# Substitutions in a minibinder for a cyclic nucleotide-binding protein

The target is a cyclic nucleotide-binding domain-containing protein from Chloroflexota.

Target sequence: METPDISITFLSDIPLFSRLKERQLKLLANRFVQREYAPNQYILTQGEGGAGLFTITSGRAEVVLEMADGSTTQVDTLGPKDYIGEISLLDDGPRSASVIATEKTECLVLNRPDFITVMNMDAEMGVFIARELARRIRISTKSLGSK

Starting binder: SRARRRLEELAESDEDEETEEEVMKALREILKENGVSDSAQEFILIVLRFFYRNAGGAVMLEFLDEVLQ

Predicted complex (target, then binder):
Amino acid sequence: METPDISITFLSDIPLFSRLKERQLKLLANRFVQREYAPNQYILTQGEGGAGLFTITSGRAEVVLEMADGSTTQVDTLGPKDYIGEISLLDDGPRSASVIATEKTECLVLNRPDFITVMNMDAEMGVFIARELARRIRISTKSLGSK
Amino acid sequence: SRARRRLEELAESDEDEETEEEVMKALREILKENGVSDSAQEFILIVLRFFYRNAGGAVMLEFLDEVLQ
Repeated sequence: METPDISITFLSDIPLFSRLKERQLKLLANRFVQREYAPNQYILTQGEGGAGLFTITSGRAEVVLEMADGSTTQVDTLGPKDYIGEISLLDDGPRSASVIATEKTECLVLNRPDFITVMNMDAEMGVFIARELARRIRISTKSLGSK
Repeated sequence: SRARRRLEELAESDEDEETEEEVMKALREILKENGVSDSAQEFILIVLRFFYRNAGGAVMLEFLDEVLQ
């Protein structure tokens, strides 16, 4: 049997997918596509849309925010087993920051259309994702009280 | 509530851009009726619109009911 490029154990650690069963994780894993980036190449560009979920399998990248005055600020560094863009699967708005490879970097990528396709291949997947999102929001709002 | 009844009526009609906006308006009213803060409303509505568009009304309503528990 051909194994997916991405570990289903790793996928289950991503909060959005944490309630999914093994079969559902395998369906999702089969849609990840490998991409490679050279040093200084943009993986994600601030202001562009529709990228999806990126997971780094090797290499290193930095998260950079371009401010209104044109200056840039590094706000994070990403390496193996890091992921970015979980919410981009739900919201197709523009990216809020750029991600730039600082060395040769390999990613596994799940784009939003493929995520939606997989979600519709298994009737329970959408429900499980919806329940996890709702639980996280309820916990967040209850922990903060009414304010 | 009136907003919930309106939402259920909209779920039975043809989906188009105007119907979606009426659905989102009804959803915002339901969130306000349940005391959801303005900042939480905006994120919840993004998720509700995603499920409405991409997984269907039943999944959207499941999320709504779970978040309001």

All binding effects described here are predictions from modelled structures, not laboratory measurements.

## The hydrophobic face of binder helices 3 and 4

Q: How does the starting binder, our baseline, respond to F43→L and V59→W?

A: It is predicted to bind far worse. Binder F43 normally rests against target I87 and I137, and binder V59 against target G126 and V127. The mutant cannot be placed reliably, so lost aromatic surface and crowding by tryptophan are only possible explanations.

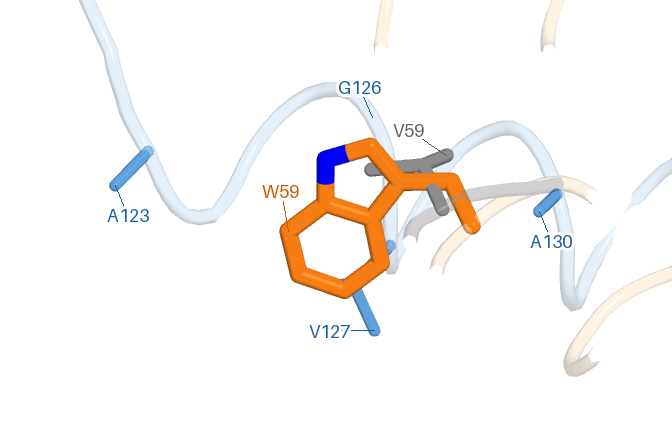
Binder V59→W near target G126 and V127, with the old side chain gray, the new one orange and target residues blue. Throughout, dashed lines are the polar contacts of just the one model drawn; a bond that most other predictions lack is treated as absent in the text.

Q: What follows from V47→R and F51→L in binder helix 3?

A: The modelled interface deteriorates. R47 gains a salt bridge to target D91 and contact with L90, but L51 gives up the phenylalanine's packing against target I129, A130 and L133. Binder I44 and F50 lose contacts too. The charge pair apparently cannot repay the lost hydrophobic packing.

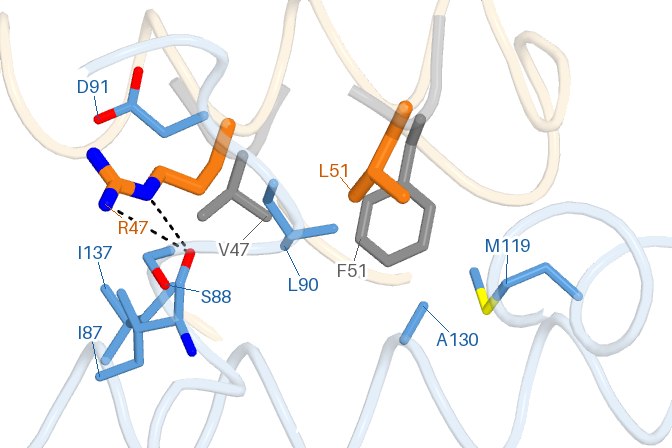
Binder V47→R and F51→L with target L90, D91, M119 and A130.

Q: What do E62→D and V67→Y do in binder helix 4?

A: Predicted binding is about unchanged, and the baseline stays. The shorter D62 keeps the salt bridge to target R131 but no longer packs against it or V127. Y67 retains target I137 and trades A134 for R138, so gains and losses may cancel.

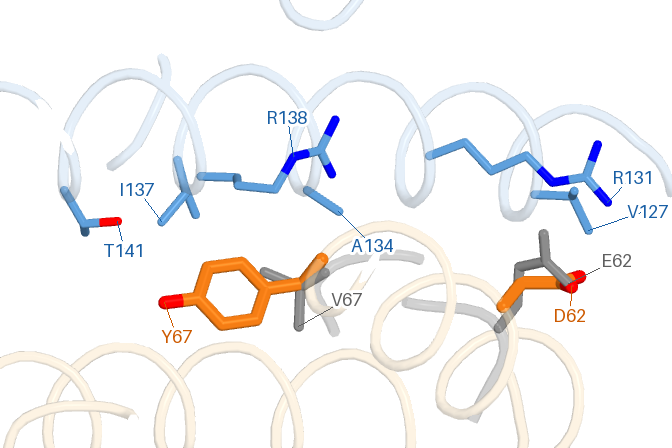
Binder E62→D and V67→Y with target V127, R131, I137 and R138.

Q: How does a binder carrying I44→W and F63→Y fare?

A: The pair is computed to be strongly unfavorable. In the baseline, both residues meet target I137, and binder F63 also covers target A130, L133 and A134. No dependable complex emerges for the mutant. A bulky indole or a buried hydroxyl could each disturb this nonpolar patch.

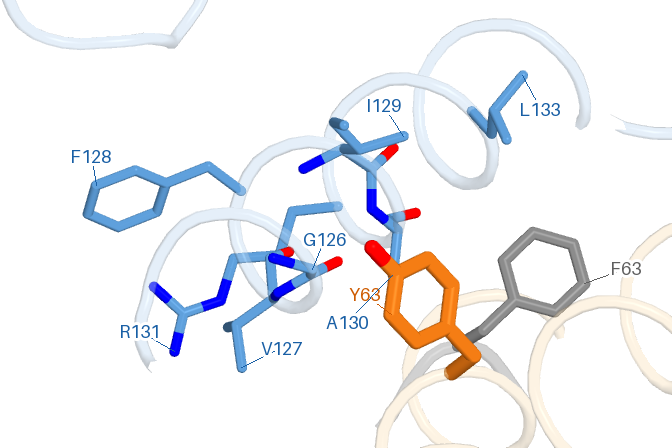
Binder F63→Y, laid onto the earlier design's pose, near target A130 and L133.

## Polar contacts and the rim

Q: Suppose binder helix 3 takes I46→L and N54→L. What happens?

A: Predicted binding becomes much worse. Binder I46 originally lies against target D91, while binder N54 touches target I116 and shares a backbone hydrogen bond with target N120. Leucine may fit these partly polar surroundings poorly, but the mutant's placement is too uncertain to tell.

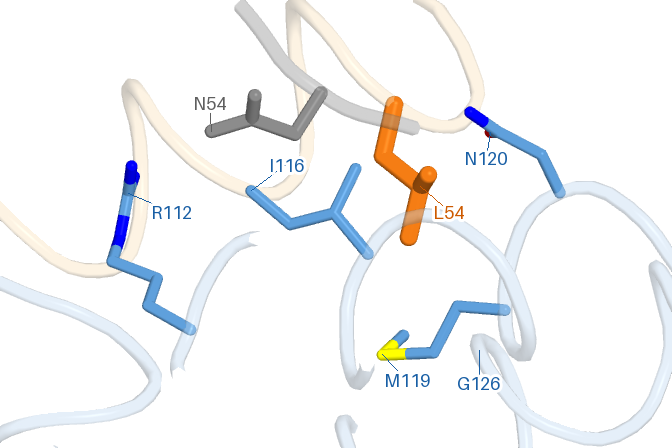
Binder N54→L near target I116, M119 and N120.

Q: What is the effect of E62→N together with Q69→I at the binder's tail?

A: This mutant is predicted to bind worse. N62 loses target V127 and the salt bridge to R131, and I69 only grazes target R138, where glutamine rested. Binder E66 also stops packing against R131. Short, neutral asparagine plausibly supplies neither a charge partner nor useful nonpolar surface.

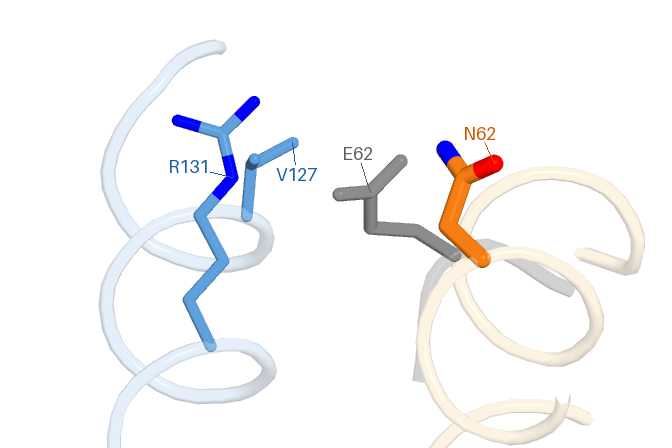
Binder E62→N beside target V127 and R131.

Q: What about V36→Y in a binder loop, with A40→D in helix 3?

A: The modelled interface improves, and this mutant becomes the baseline. V36 had no lasting target contact and A40 only brushed target T141, whereas both replacements pack against that threonine. The larger side chains seem to extend the interface enough to offset binder V67 losing target I137, though neither can be credited alone.

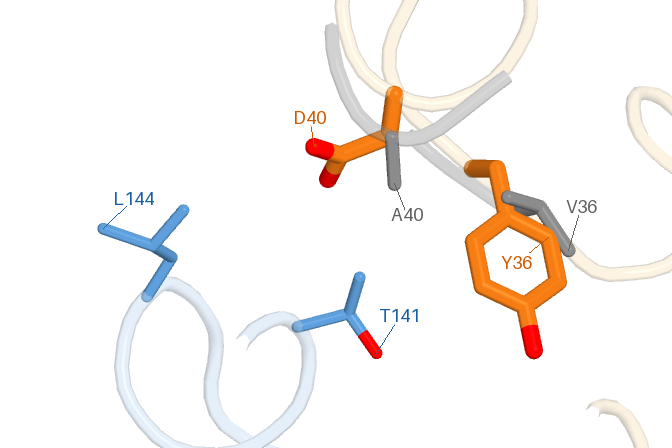
Binder V36→Y and A40→D with target T141 and L144.

## Along the target helix from G126 to T141

Q: Do the binder substitutions I44→L and V59→I matter?

A: Yes, they are computed to be unfavorable. L44 still meets target I137, and I59 still meets target G126 and V127, so the local contacts do not explain the result. Binder Y36 loses target T141, which may reflect a shift in how the binder sits.

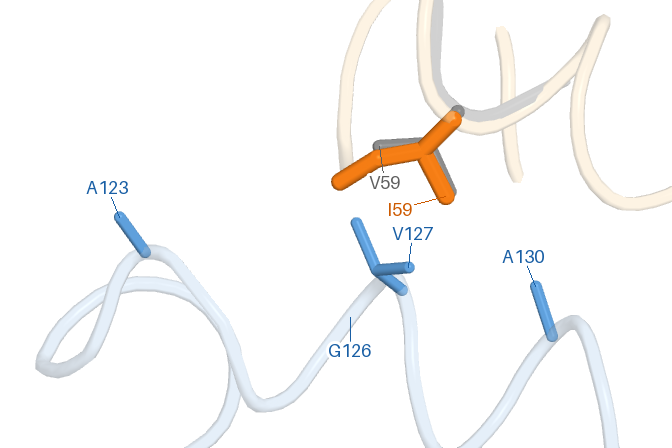
Binder V59→I near target G126 and V127.

Q: How does the binder respond to E12→A in helix 1 and E62→L in helix 4?

A: It is predicted to bind better, and both substitutions join the baseline. L62 keeps target V127 but gives up R131, which now forms a salt bridge with binder E66. Binder V67 regains target I137, while binder V59 loosens. Leucine probably suits the nonpolar V127 better than asparagine did. Position 12 makes no stable target contact, but alanine favors helices and could contribute indirectly.

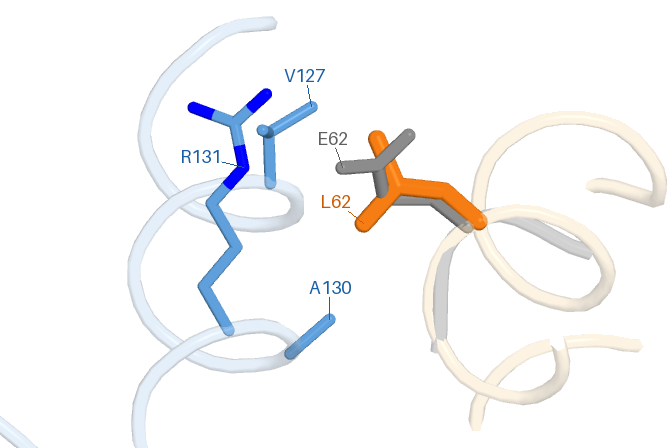
Binder E62→L with target V127, A130 and R131.

Q: What comes of pairing binder R2→E with I44→A?

A: The modelled interface deteriorates. Position 2, in helix 1, has no persistent target contact either way. Alanine at 44 scarcely reaches target I137, and binder Q69 loses target R138. That lost packing is a likely cause, despite gains elsewhere, such as binder Y36 reaching I137.

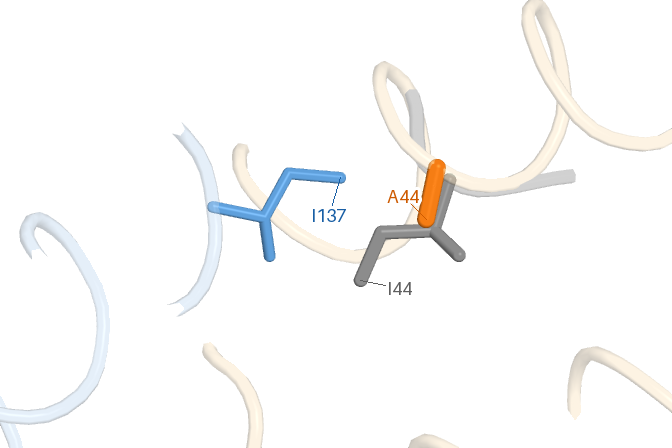
Binder I44→A beside target I137.

Q: How do V59→T and E66→W affect binder helix 4?

A: They are computed to be highly unfavorable. Baseline V59 only skims the target, while E66 lies along target R131 and pairs with its charge. Tryptophan cannot keep that salt bridge and may be too bulky, and threonine adds polarity beside a nonpolar patch. Without a trustworthy bound model, the cause stays open.

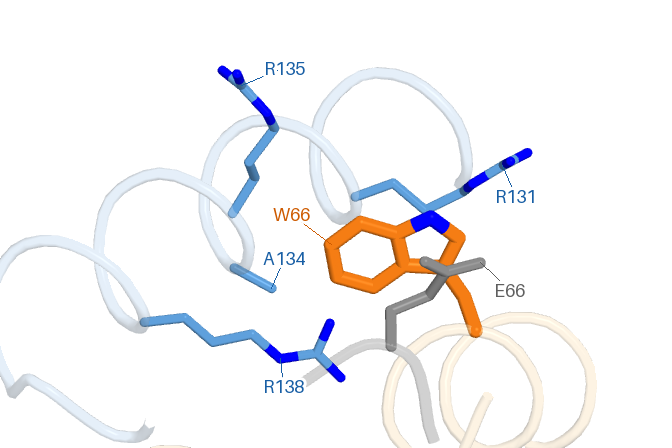
Binder E66→W near target R131, A134 and R138.

Q: What if binder I44→A comes with A55→Q, also in helix 3?

A: The mutant is predicted to bind worse than the baseline. Q55 reaches further than alanine, lying against target M119 and hydrogen bonding to N120, but binder N54 loses its backbone bond to that same residue. A44 again falls short of target I137, suggesting that new polar contacts do not replace the isoleucine's packing.

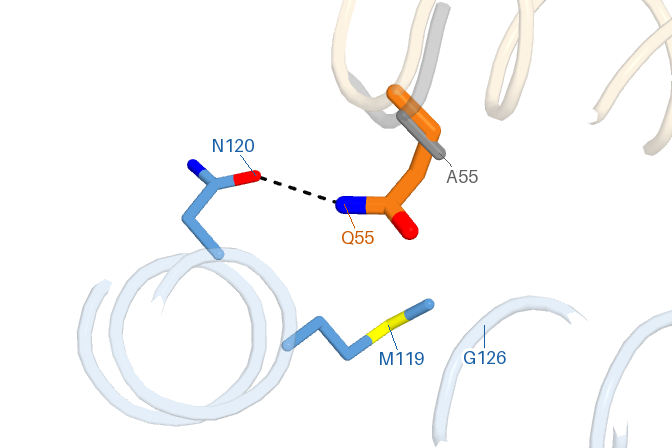
Binder A55→Q with target M119, N120 and G126.

Q: What happens with V59→M and E66→L in the binder?

A: The computed effect is roughly neutral, and neither substitution is kept. M59 restores packing against target G126 and V127. L66 forfeits the salt bridge but lies against target A130 and R131, with a backbone hydrogen bond to target R138. The charge pair therefore appears replaceable, at least alongside this added packing.

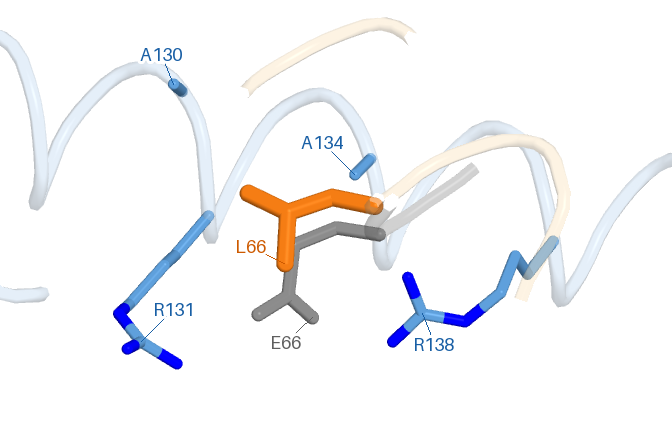
Binder E66→L near target A130, R131 and R138.

## The aromatic pair on binder helix 3

Q: What do binder Y36→H and F50→G do together?

A: The modelled interface deteriorates sharply. H36 still meets target T141, as tyrosine does. F50, however, nestles among target L90, R112, F115, I116 and M119, and glycine keeps only a trace of contact with L90. The emptied pocket is the likeliest cause, and glycine may also weaken the helix.

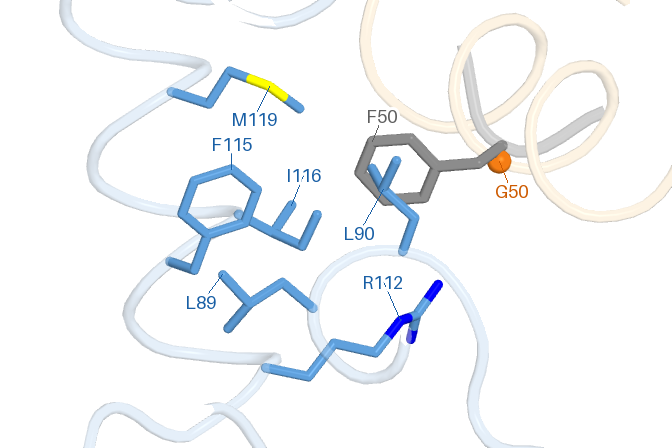
Binder F50→G amid target L90, R112, F115, I116 and M119.

Q: How does the binder fare with F51→W and V67→E?

A: It is predicted to bind far worse. Baseline F51 fits against target I129, A130 and L133, and V67 against target A134 and I137. The mutant has no well-defined bound position. Tryptophan may overfill its site, or glutamate may place a charge on nonpolar surface.

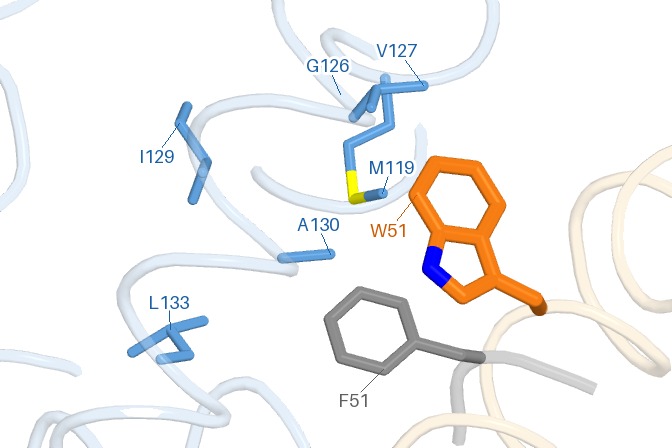
Binder F51→W near target I129, A130 and L133.

Q: What results from binder F50→A with Q69→E?

A: The combination is computed to be very unfavorable. Alanine removes the ring that fills the pocket around target F115, while glutamate might in principle attract target R138, the glutamine's neighbor. The complex is too uncertain to check this. Since alanine suits helices, missing side-chain bulk is the simplest explanation shared with the glycine mutant.

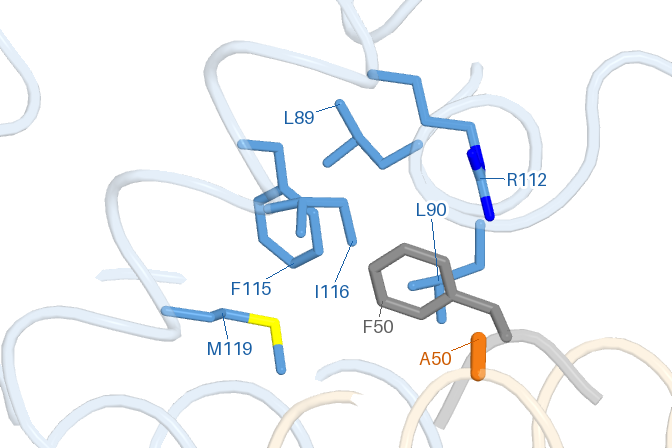
Binder F50→A amid target L90, F115, I116 and M119.

## The whole interface

The best design by prediction carries E12→A, V36→Y, A40→D and E62→L.

Final binder: SRARRRLEELAASDEDEETEEEVMKALREILKENGYSDSDQEFILIVLRFFYRNAGGAVMLLFLDEVLQ

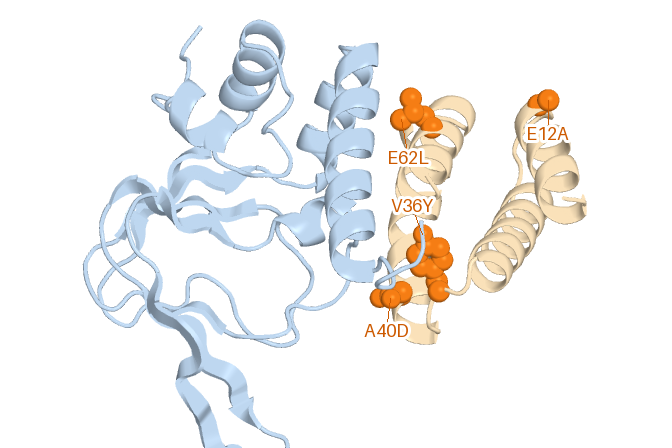
The final complex, with the target pale blue, the binder pale orange and side chains that differ from the start as orange spheres.

The predictions favor a closely fitted hydrophobic core. Binder F50 fills the pocket between target L90 and M119, while binder F43, I44, F51, F63 and V67 cover the target helix from I129 to I137. At the rim, they favor Y36 with D40 against target T141, and leucine at 62 against target V127. Binder N54 keeps its backbone bond to target N120, and position 66 can meet target R131 with glutamate or, alongside M59, leucine.

Because substitutions come in pairs, lessons about single positions remain inferences. The predictions disfavor mutants that shrink binder F43, I44, F50 or F51, put tryptophan at 44, 51, 59 or 66, or add a hydroxyl at 63 or a charge at 67. They also weigh against gaining a salt bridge or hydrogen bond at the expense of core packing.